Designing an antibody Fv against the DRBM domain of ribonuclease 3

The most distinctive residue of this site is a loop asparagine on the target, which the starting antibody surrounds with side chains from several CDRs. The target is the DRBM domain of ribonuclease 3 from Azobacteroides pseudotrichonymphae genomovar. CFP2. Every structure here is a computed model, and every binding outcome is a prediction from those models rather than a measurement.

Target sequence: NFKSKLFEWCQKHKILLQFQTLENFTDNNRNVVFQIQALLNNHIAGIGIGYSKRESQQHASQMTWRKIRT

Starting Fv: VH: QVQLQESGPGLVKPSQTLSLTCSFSGFSFSSSGVDIGWIRQPSGKGLEWLAHINSKDEKDYNPSLKSRLTISKDTSKNQVSLKITSVTAADTAVYFCAHENSLYQSFDYWGQGTLVTVSS VL: DIQMTQSTSSLSASVGDRVTITCRASQSISYLLNWYQQKPGKAVKLLIYYFSDLQSGVPSRFSGSGSGTDYTLTISSLQQEDFATYFCQQGYSWPLTFGQGTKLEIK

This is the structural model for those sequences.
């Protein structure tokens, strides 16, 4: 679970982790789609998309984790 | 495993109607989040989106061709069809059908394509 | 309509090179940018979706980045099998549109 992994890493390193919801869309089937960015100490570190805020936060966290590990 | 295969006439004369069929397996059209789209590519040129259809029978067409295009599905046969009326030499291309992800609007799996030549 | 521009139509490179292919949208597409690889006689292959996510089965030497109107595909160490034509495509609005392609050739 990338959100949990990122949260633990941020706590260990005393980094403020925040999520900010961006514009919502609809997909081809009229389902609501959420786009969310992850911020580390107020800097954008990742962005994700999904059919729920939870799913989008997970995607944004995965992208942020990838950046940290490179 | 998702597979798509196009079939078409190979050769069509100008002013006739071009009919194409996409046969697919490895997914069900009744699943939400799945579209089938048609894309074409003239020889040595770029890709042009033509149309797509989703499980709710909602359809969208490229506006530049909309008056000549008809997309339809037969869920019982796992097939999607495309018709292009009043063809000209400009319609000569390789035609692809593809499985489309509704969230990303990406074409995740493509057929191998079928060449259609419009020639008198 | 959103126009997708790949400013380079042909690019020559050697095996082992780092290659970058660029794609520009005529307006912001909010990360909804996909990359494809096309080789003669083969089905078109999705490489990258949602600007940076790698499709299953695609080698890790491929990566994507960008934001707003400007997106790039990077191949970190070019292999013999990577010589192909690469297309970007926006998934933000109808009609869906593709860049004109960048042909990657052996130097």
């Amino acid at each position: 679970n990338f959100k949990s992994k990122l949260f633990e890493w941020c706590q260990k390193h005393k980094i403020l982790l925040q999520f900010q919801t961006l514009e919502n869309f609809t997909d081809n089937n009229r389902n609501v789609v959420f786009q969310i960015q992850a911020l580390l100490n107020n800097h954008i570190a990742g962005i994700g998309i999904g059919y729920s805020k939870r799913e989008s936060q997970q995607h944004a966290s995965q992208m942020t984790w990838r950046k940290i590990r490179t | 495993q998702v597979q798509l295969q196009e079939s078409g006439p190979g050769l069509v004369k100008p002013s006739q109607t071009l009919s194409l069929t996409c046969s697919f397996s490895g997914f069900s059209f009744s699943s939400s989040g799945v579209d089938i789209g048609w894309i074409r590519q003239p020889s040595g040129k770029g890709l042009e989106w033509l149309a797509h259809i989703n499980s709710k029978d909602e359809k969208d067409y490229n506006p530049s061709l909309k008056s000549r295009l008809t997309i339809s599905k037969d869920t019982s046969k796992n097939q999607v069809s495309l018709k292009i009326t009043s063809v000209t030499a400009a319609d000569t291309a390789v035609y692809f059908c593809a499985h489309e992800n509704s969230l990303y609007q990406s074409f995740d799996y493509w057929g191998q394509g079928t060449l259609v030549t419009v020639s008198s | 309509d959103i126009q997708m521009t790949q400013s380079t139509s042909s690019l020559s490179a050697s095996v082992g090179d780092r290659v970058t292919i660029t794609c520009r949208a005529s307006q912001s597409i909010s990360y909804l940018l996909n990359w494809y690889q096309q080789k003669p006689g083969k089905a078109v292959k999705l490489l990258i979706y949602y600007f940076s996510d790698l499709q299953s089965g695609v080698p890790s030497r491929f990566s994507g980045s960008g934001s707003g109107t400007d997106y790039t595909l990077t191949i970190s160490s070019l292999q013999q099998e990577d010589f192909a034509t690469y297309f970007c495509q926006q998934g933000y609005s109808w009609p869906l549109t593709f860049g004109q392609g960048t042909k990657l050739e052996i130097k």

Numbering runs sequentially along each chain, without an antibody scheme. Antibody residues are marked heavy or light, and all others belong to the target.

That asparagine is N28. At the start, heavy D35, N54 and E100 hydrogen bond to it. On the target's strands, heavy L103 lies against V33, I49 and Y51, while light Y50 covers I47 through I49. Light F51 and D53 reach the target's helix.

Round 1. Heavy D35I replaces a CDR-H1 aspartate that hydrogen bonds to target N28 and rests against it. The change is expected to enhance affinity and is carried forward. The isoleucine contacts both N28 and N29, the backbone of heavy G33 bonds to N29, and heavy E58 meets R30. Heavy S102 trades its loop contacts for a hydrogen bond to Y51, while light Y92 leaves F25. A nonpolar surface may seat the loop better than a carboxylate, which is costly to bury.

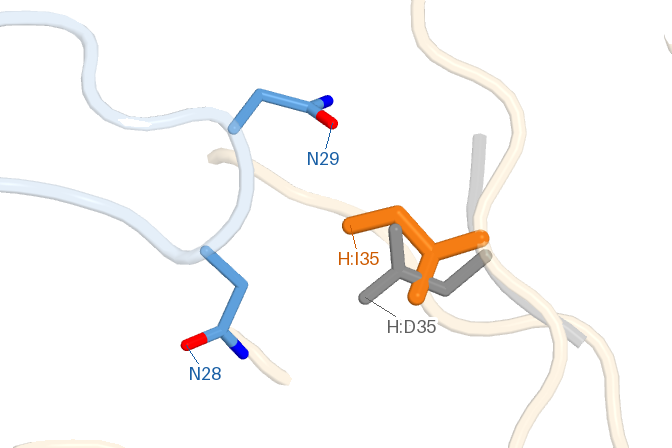
Heavy D35I beside target N28 and N29, with the old side chain in gray, the new one in orange and target residues in blue. These views use one predicted model apiece and draw its polar contacts as dashes; only those that persist from model to model count as bonds in the text.

Round 2. Heavy E100Y + light D53S alters a glutamate bonded to target N28 and an aspartate that bonds to H59 and forms a salt bridge with R66. The pair is a much poorer predicted binder than the best design so far and is dropped. Both new side chains keep the hydrogen bonds, but the salt bridge disappears, and heavy I35, H52 and N54 lose contacts with N28. The missing charge, crowding by the tyrosine, or both could be responsible.

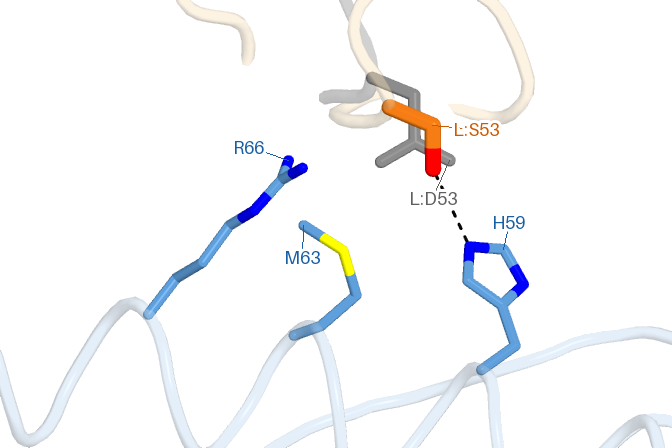
Light D53S with target H59, M63 and R66.

Round 3. Heavy Q105L changes a CDR-H3 glutamine that lies against target N28 and hydrogen bonds to it. This variant is predicted to bind far more weakly, so glutamine stays. The model gives no reliable placement from which to read contacts. Possibly a branched, nonpolar side chain fits badly beside the polar loop.

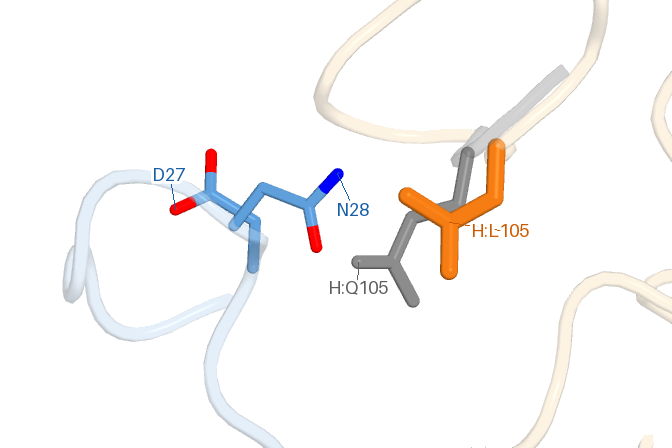
Heavy Q105L near target D27 and N28.

Round 4. Light Y50V + S52F acts on CDR-L2. The tyrosine bonds to target Q35 and covers I47, G48, I49 and H59, whereas the serine only grazes M63. Together the changes are expected to reduce affinity sharply, and neither is kept. The resulting complex is too uncertain to interpret. Valine cannot span the surface that a tyrosine ring covers, which is a plausible cause, though the phenylalanine may contribute.

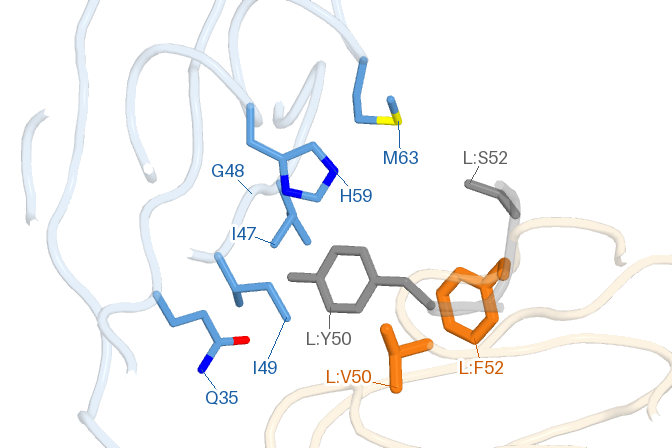
Light Y50V + S52F with target Q35, I47, G48, I49, H59 and M63.

Round 5. Heavy N54E + L103F replaces an asparagine bonded to target N29 and the N28 backbone, along with a leucine nestled against V33, I49, G50 and Y51. Predicted binding is much weaker, and the pair is set aside. No dependable binding arrangement emerges. Glutamate cannot donate hydrogen bonds as the amide does, and phenylalanine may be too bulky for the leucine's place, but their effects cannot be separated.

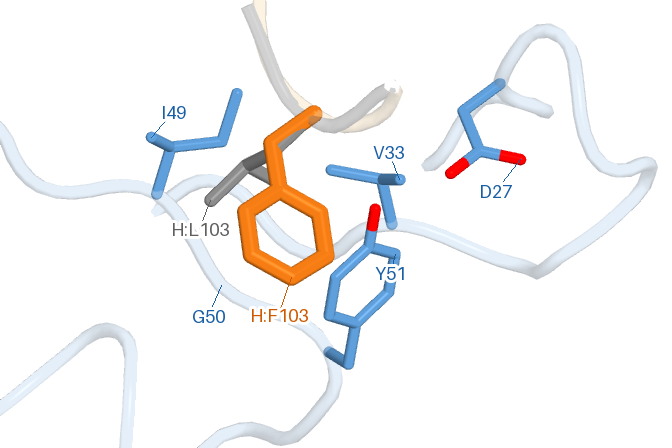
Heavy L103F, laid onto the earlier design's pose, with target D27, V33, I49, G50 and Y51.

Round 6. Light F51L swaps out a ring that rests on target M63. Expected affinity is about the same, and the best design so far keeps phenylalanine. The leucine makes no lasting contact with the target, and light Y92 stops packing against E23. The ring's contact with M63 therefore seems to add little.

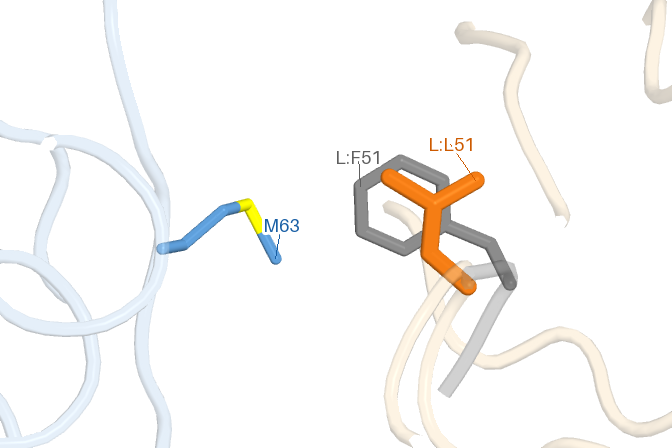
Light F51L next to target M63.

Round 7. Heavy N54Y + E58T changes the CDR-H2 asparagine that bonds to target N28 and N29, plus a glutamate lying against R30. The variant is a far poorer predicted binder and goes no further. Its position on the target is unresolved. A large ring may not fit where the small amide meets the loop, although losing the glutamate could also matter.

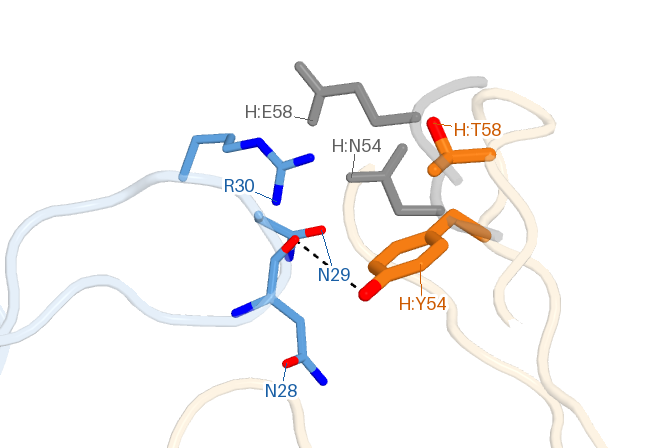
Heavy N54Y + E58T with target N28, N29 and R30.

Round 8. Light S52M lengthens the serine that just brushes target M63. Predicted binding is essentially unchanged, so serine remains. The methionine does settle against M63, but as in round 6, contact with this part of the helix appears to be worth little.

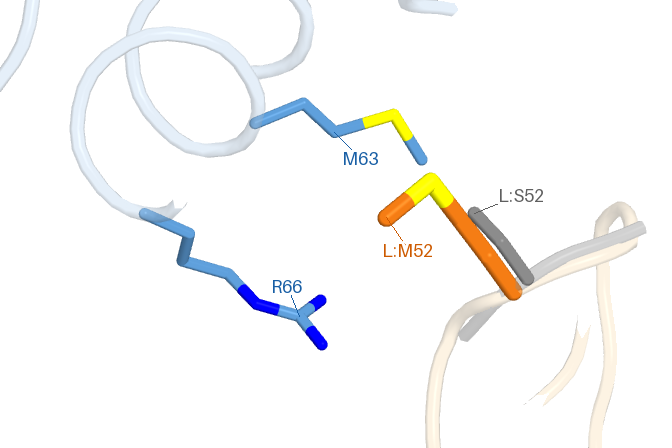
Light S52M alongside target M63 and R66.

Round 9. Heavy D60Y + light S30Y replaces an aspartate salt-bridged to target R30 and a serine that bonds to Q35 through both side chain and backbone. The combination is expected to reduce affinity greatly and is discarded. Heavy Y60 finds no stable partner, and light Y30 keeps only the backbone bond. Light Y92 gains contact with F25, but heavy G33, I35 and N54 lose contacts with the asparagine loop. The salt bridge may help hold that loop in place, though this pair does not isolate it.

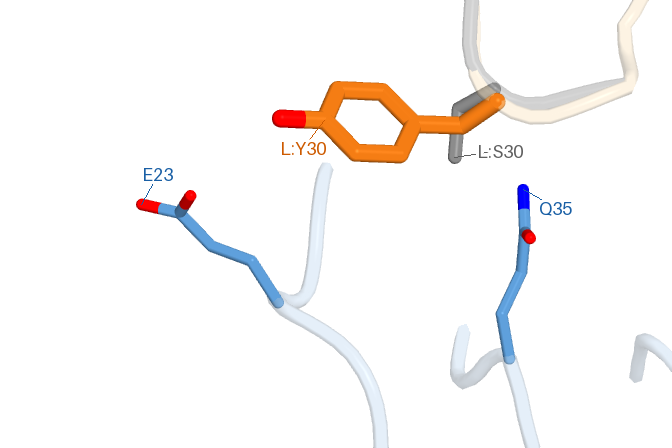
Light S30Y with target E23 and Q35.

Round 10. Light Y92R changes a CDR-L3 tyrosine that touches target E23 and hydrogen bonds to it. The variant is predicted to bind more tightly and becomes the best design so far. Arginine forms a salt bridge with E23 and lies against F25. Its charged tip and long stem probably suit this pairing of acidic and aromatic neighbors.

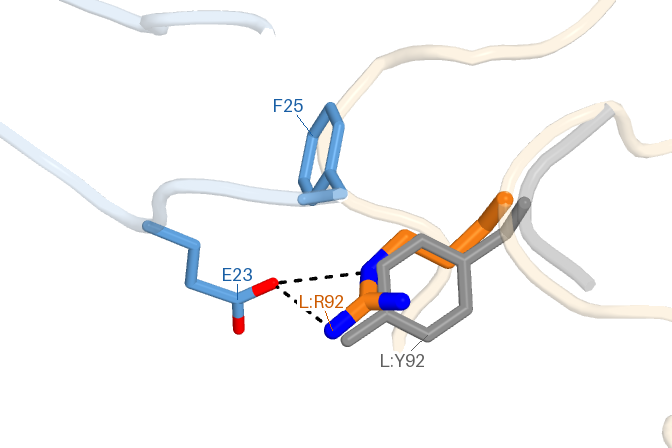
Light Y92R beside target E23 and F25.

Round 11. Heavy S102V removes the CDR-H3 hydroxyl that bonds to target Y51. The result is a much poorer predicted binder, and serine is retained. Valine only skims D27, N29 and Y51, the antibody shifts on the target, and heavy G33 and I35 lose their hold on the loop. This position likely needs a small side chain that can hydrogen bond.

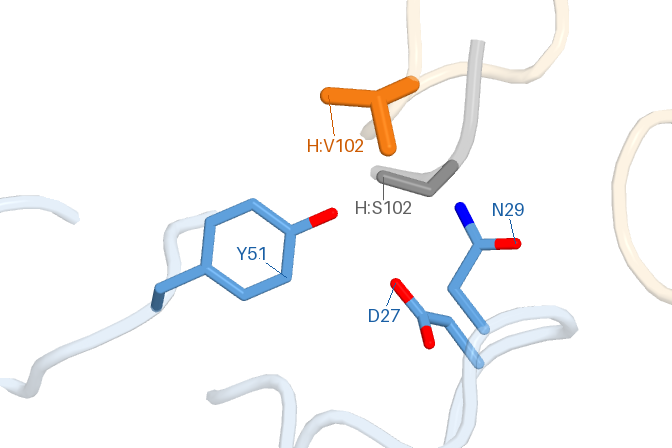
Heavy S102V among target D27, N29 and Y51.

Round 12. Heavy K56R + light W94L replaces a lysine bonded to the backbone of target N29 and a tryptophan that by now has no consistent target contact. The pair is expected to enhance affinity, and both changes are carried forward. Arginine keeps the backbone bond, and leucine lightly brushes N28. Heavy S102 gains contact with N29, while heavy N54 and Q105 lose their bonds to the N28 backbone. These contacts do not clearly explain the gain, and neither change can take the credit alone.

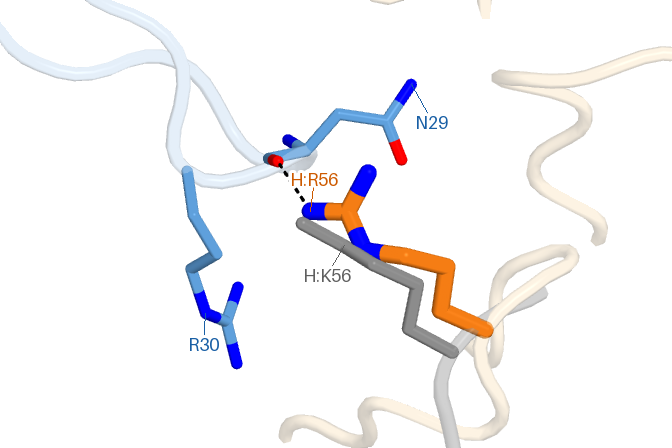
Heavy K56R with target N29 and R30.

Round 13. Heavy R56K + Q105S reverts the arginine bonded to the target's N29 backbone and shortens a glutamine now resting on D27 and N28. Predicted affinity is about level with the best design so far, which stands. Lysine keeps the backbone bond and serine bonds to N28. Heavy N54 regains its bond to the N28 backbone, while heavy S102 slips off N29. A small polar residue seems acceptable at heavy 105, at least in this pairing.

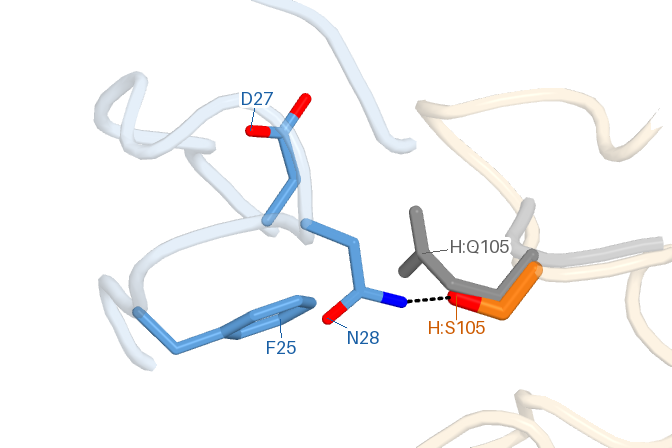
Heavy Q105S near target F25, D27 and N28.

Round 14. Light L94T exchanges a leucine in glancing contact with target N28. The variant is predicted to bind about equally well, and leucine stays. Threonine touches N28 just as faintly, and heavy S102 loses its contact with N29. The position probably lies too near the edge of the interface to distinguish these two side chains.

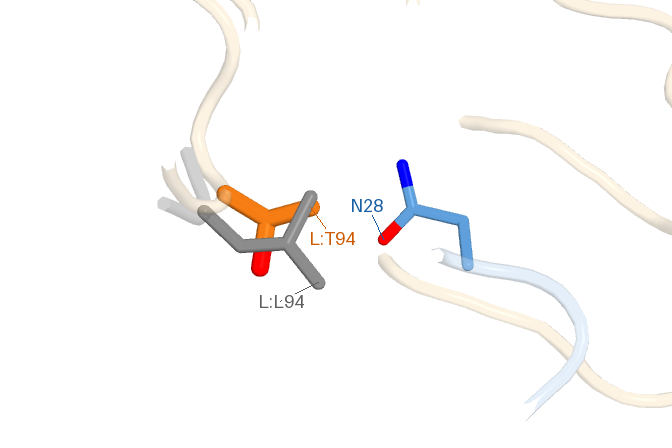
Light L94T next to target N28.

Round 15. Heavy Q105R puts a longer, charged side chain in place of the glutamine lying on target D27 and N28. This change is expected to reduce affinity and is not adopted. Arginine bonds to N28 and the T26 backbone. Heavy N54 regains its bond to the N28 backbone, and heavy S102 swaps contact with N29 for a bond to D27. The added bonds do not account for the outcome, but the cost of confining a large charged group may outweigh them.

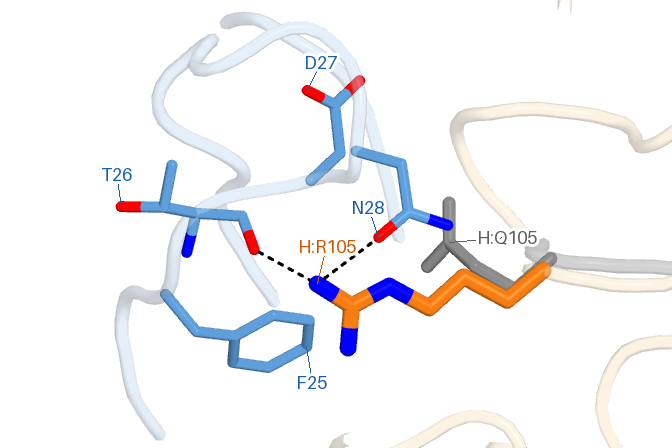
Heavy Q105R with target F25, T26, D27 and N28.

The best design overall comes from round 12 and carries heavy D35I + K56R and light Y92R + W94L. It is predicted to bind far more tightly than the start, and its interface is modeled with confidence.

Final Fv: VH: QVQLQESGPGLVKPSQTLSLTCSFSGFSFSSSGVIIGWIRQPSGKGLEWLAHINSRDEKDYNPSLKSRLTISKDTSKNQVSLKITSVTAADTAVYFCAHENSLYQSFDYWGQGTLVTVSS VL: DIQMTQSTSSLSASVGDRVTITCRASQSISYLLNWYQQKPGKAVKLLIYYFSDLQSGVPSRFSGSGSGTDYTLTISSLQQEDFATYFCQQGRSLPLTFGQGTKLEIK

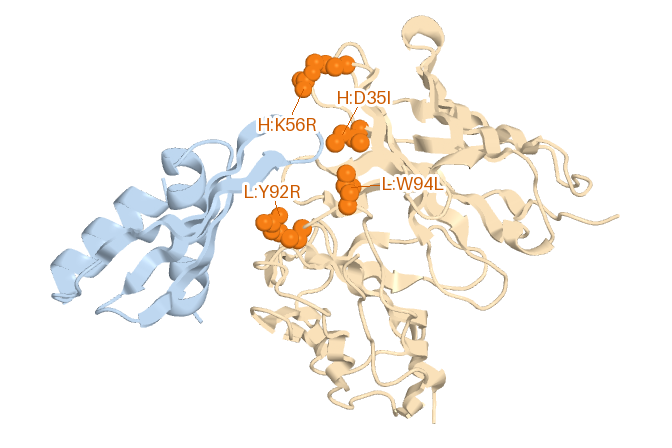
The whole final complex, with the target in pale blue, the antibody in pale orange and side chains that differ from the start as orange spheres.

Above all, the predictions favor a close fit around the target's N28 and N29 loop. That means nonpolar isoleucine over aspartate at heavy 35, a small hydroxyl at heavy 102, and a neutral polar residue at heavy 105. Heavy N54 and E100 supply hydrogen bonds, heavy R56 reaches the loop's backbone, and heavy D60 pairs with target R30, although these positions are varied only in pairs.

On the strands, the models favor arginine at light 92 facing target E23 and F25. They also support keeping leucine at heavy 103 and tyrosine at light 50 over the patch around I49, and aspartate at light 53 opposite R66 on the helix, again on evidence from paired changes. Light 51, 52 and 94 allow some latitude. The predictions argue against valine at heavy 102, leucine or arginine at heavy 105, and combinations that bring tyrosines in around the loop or give up salt bridges.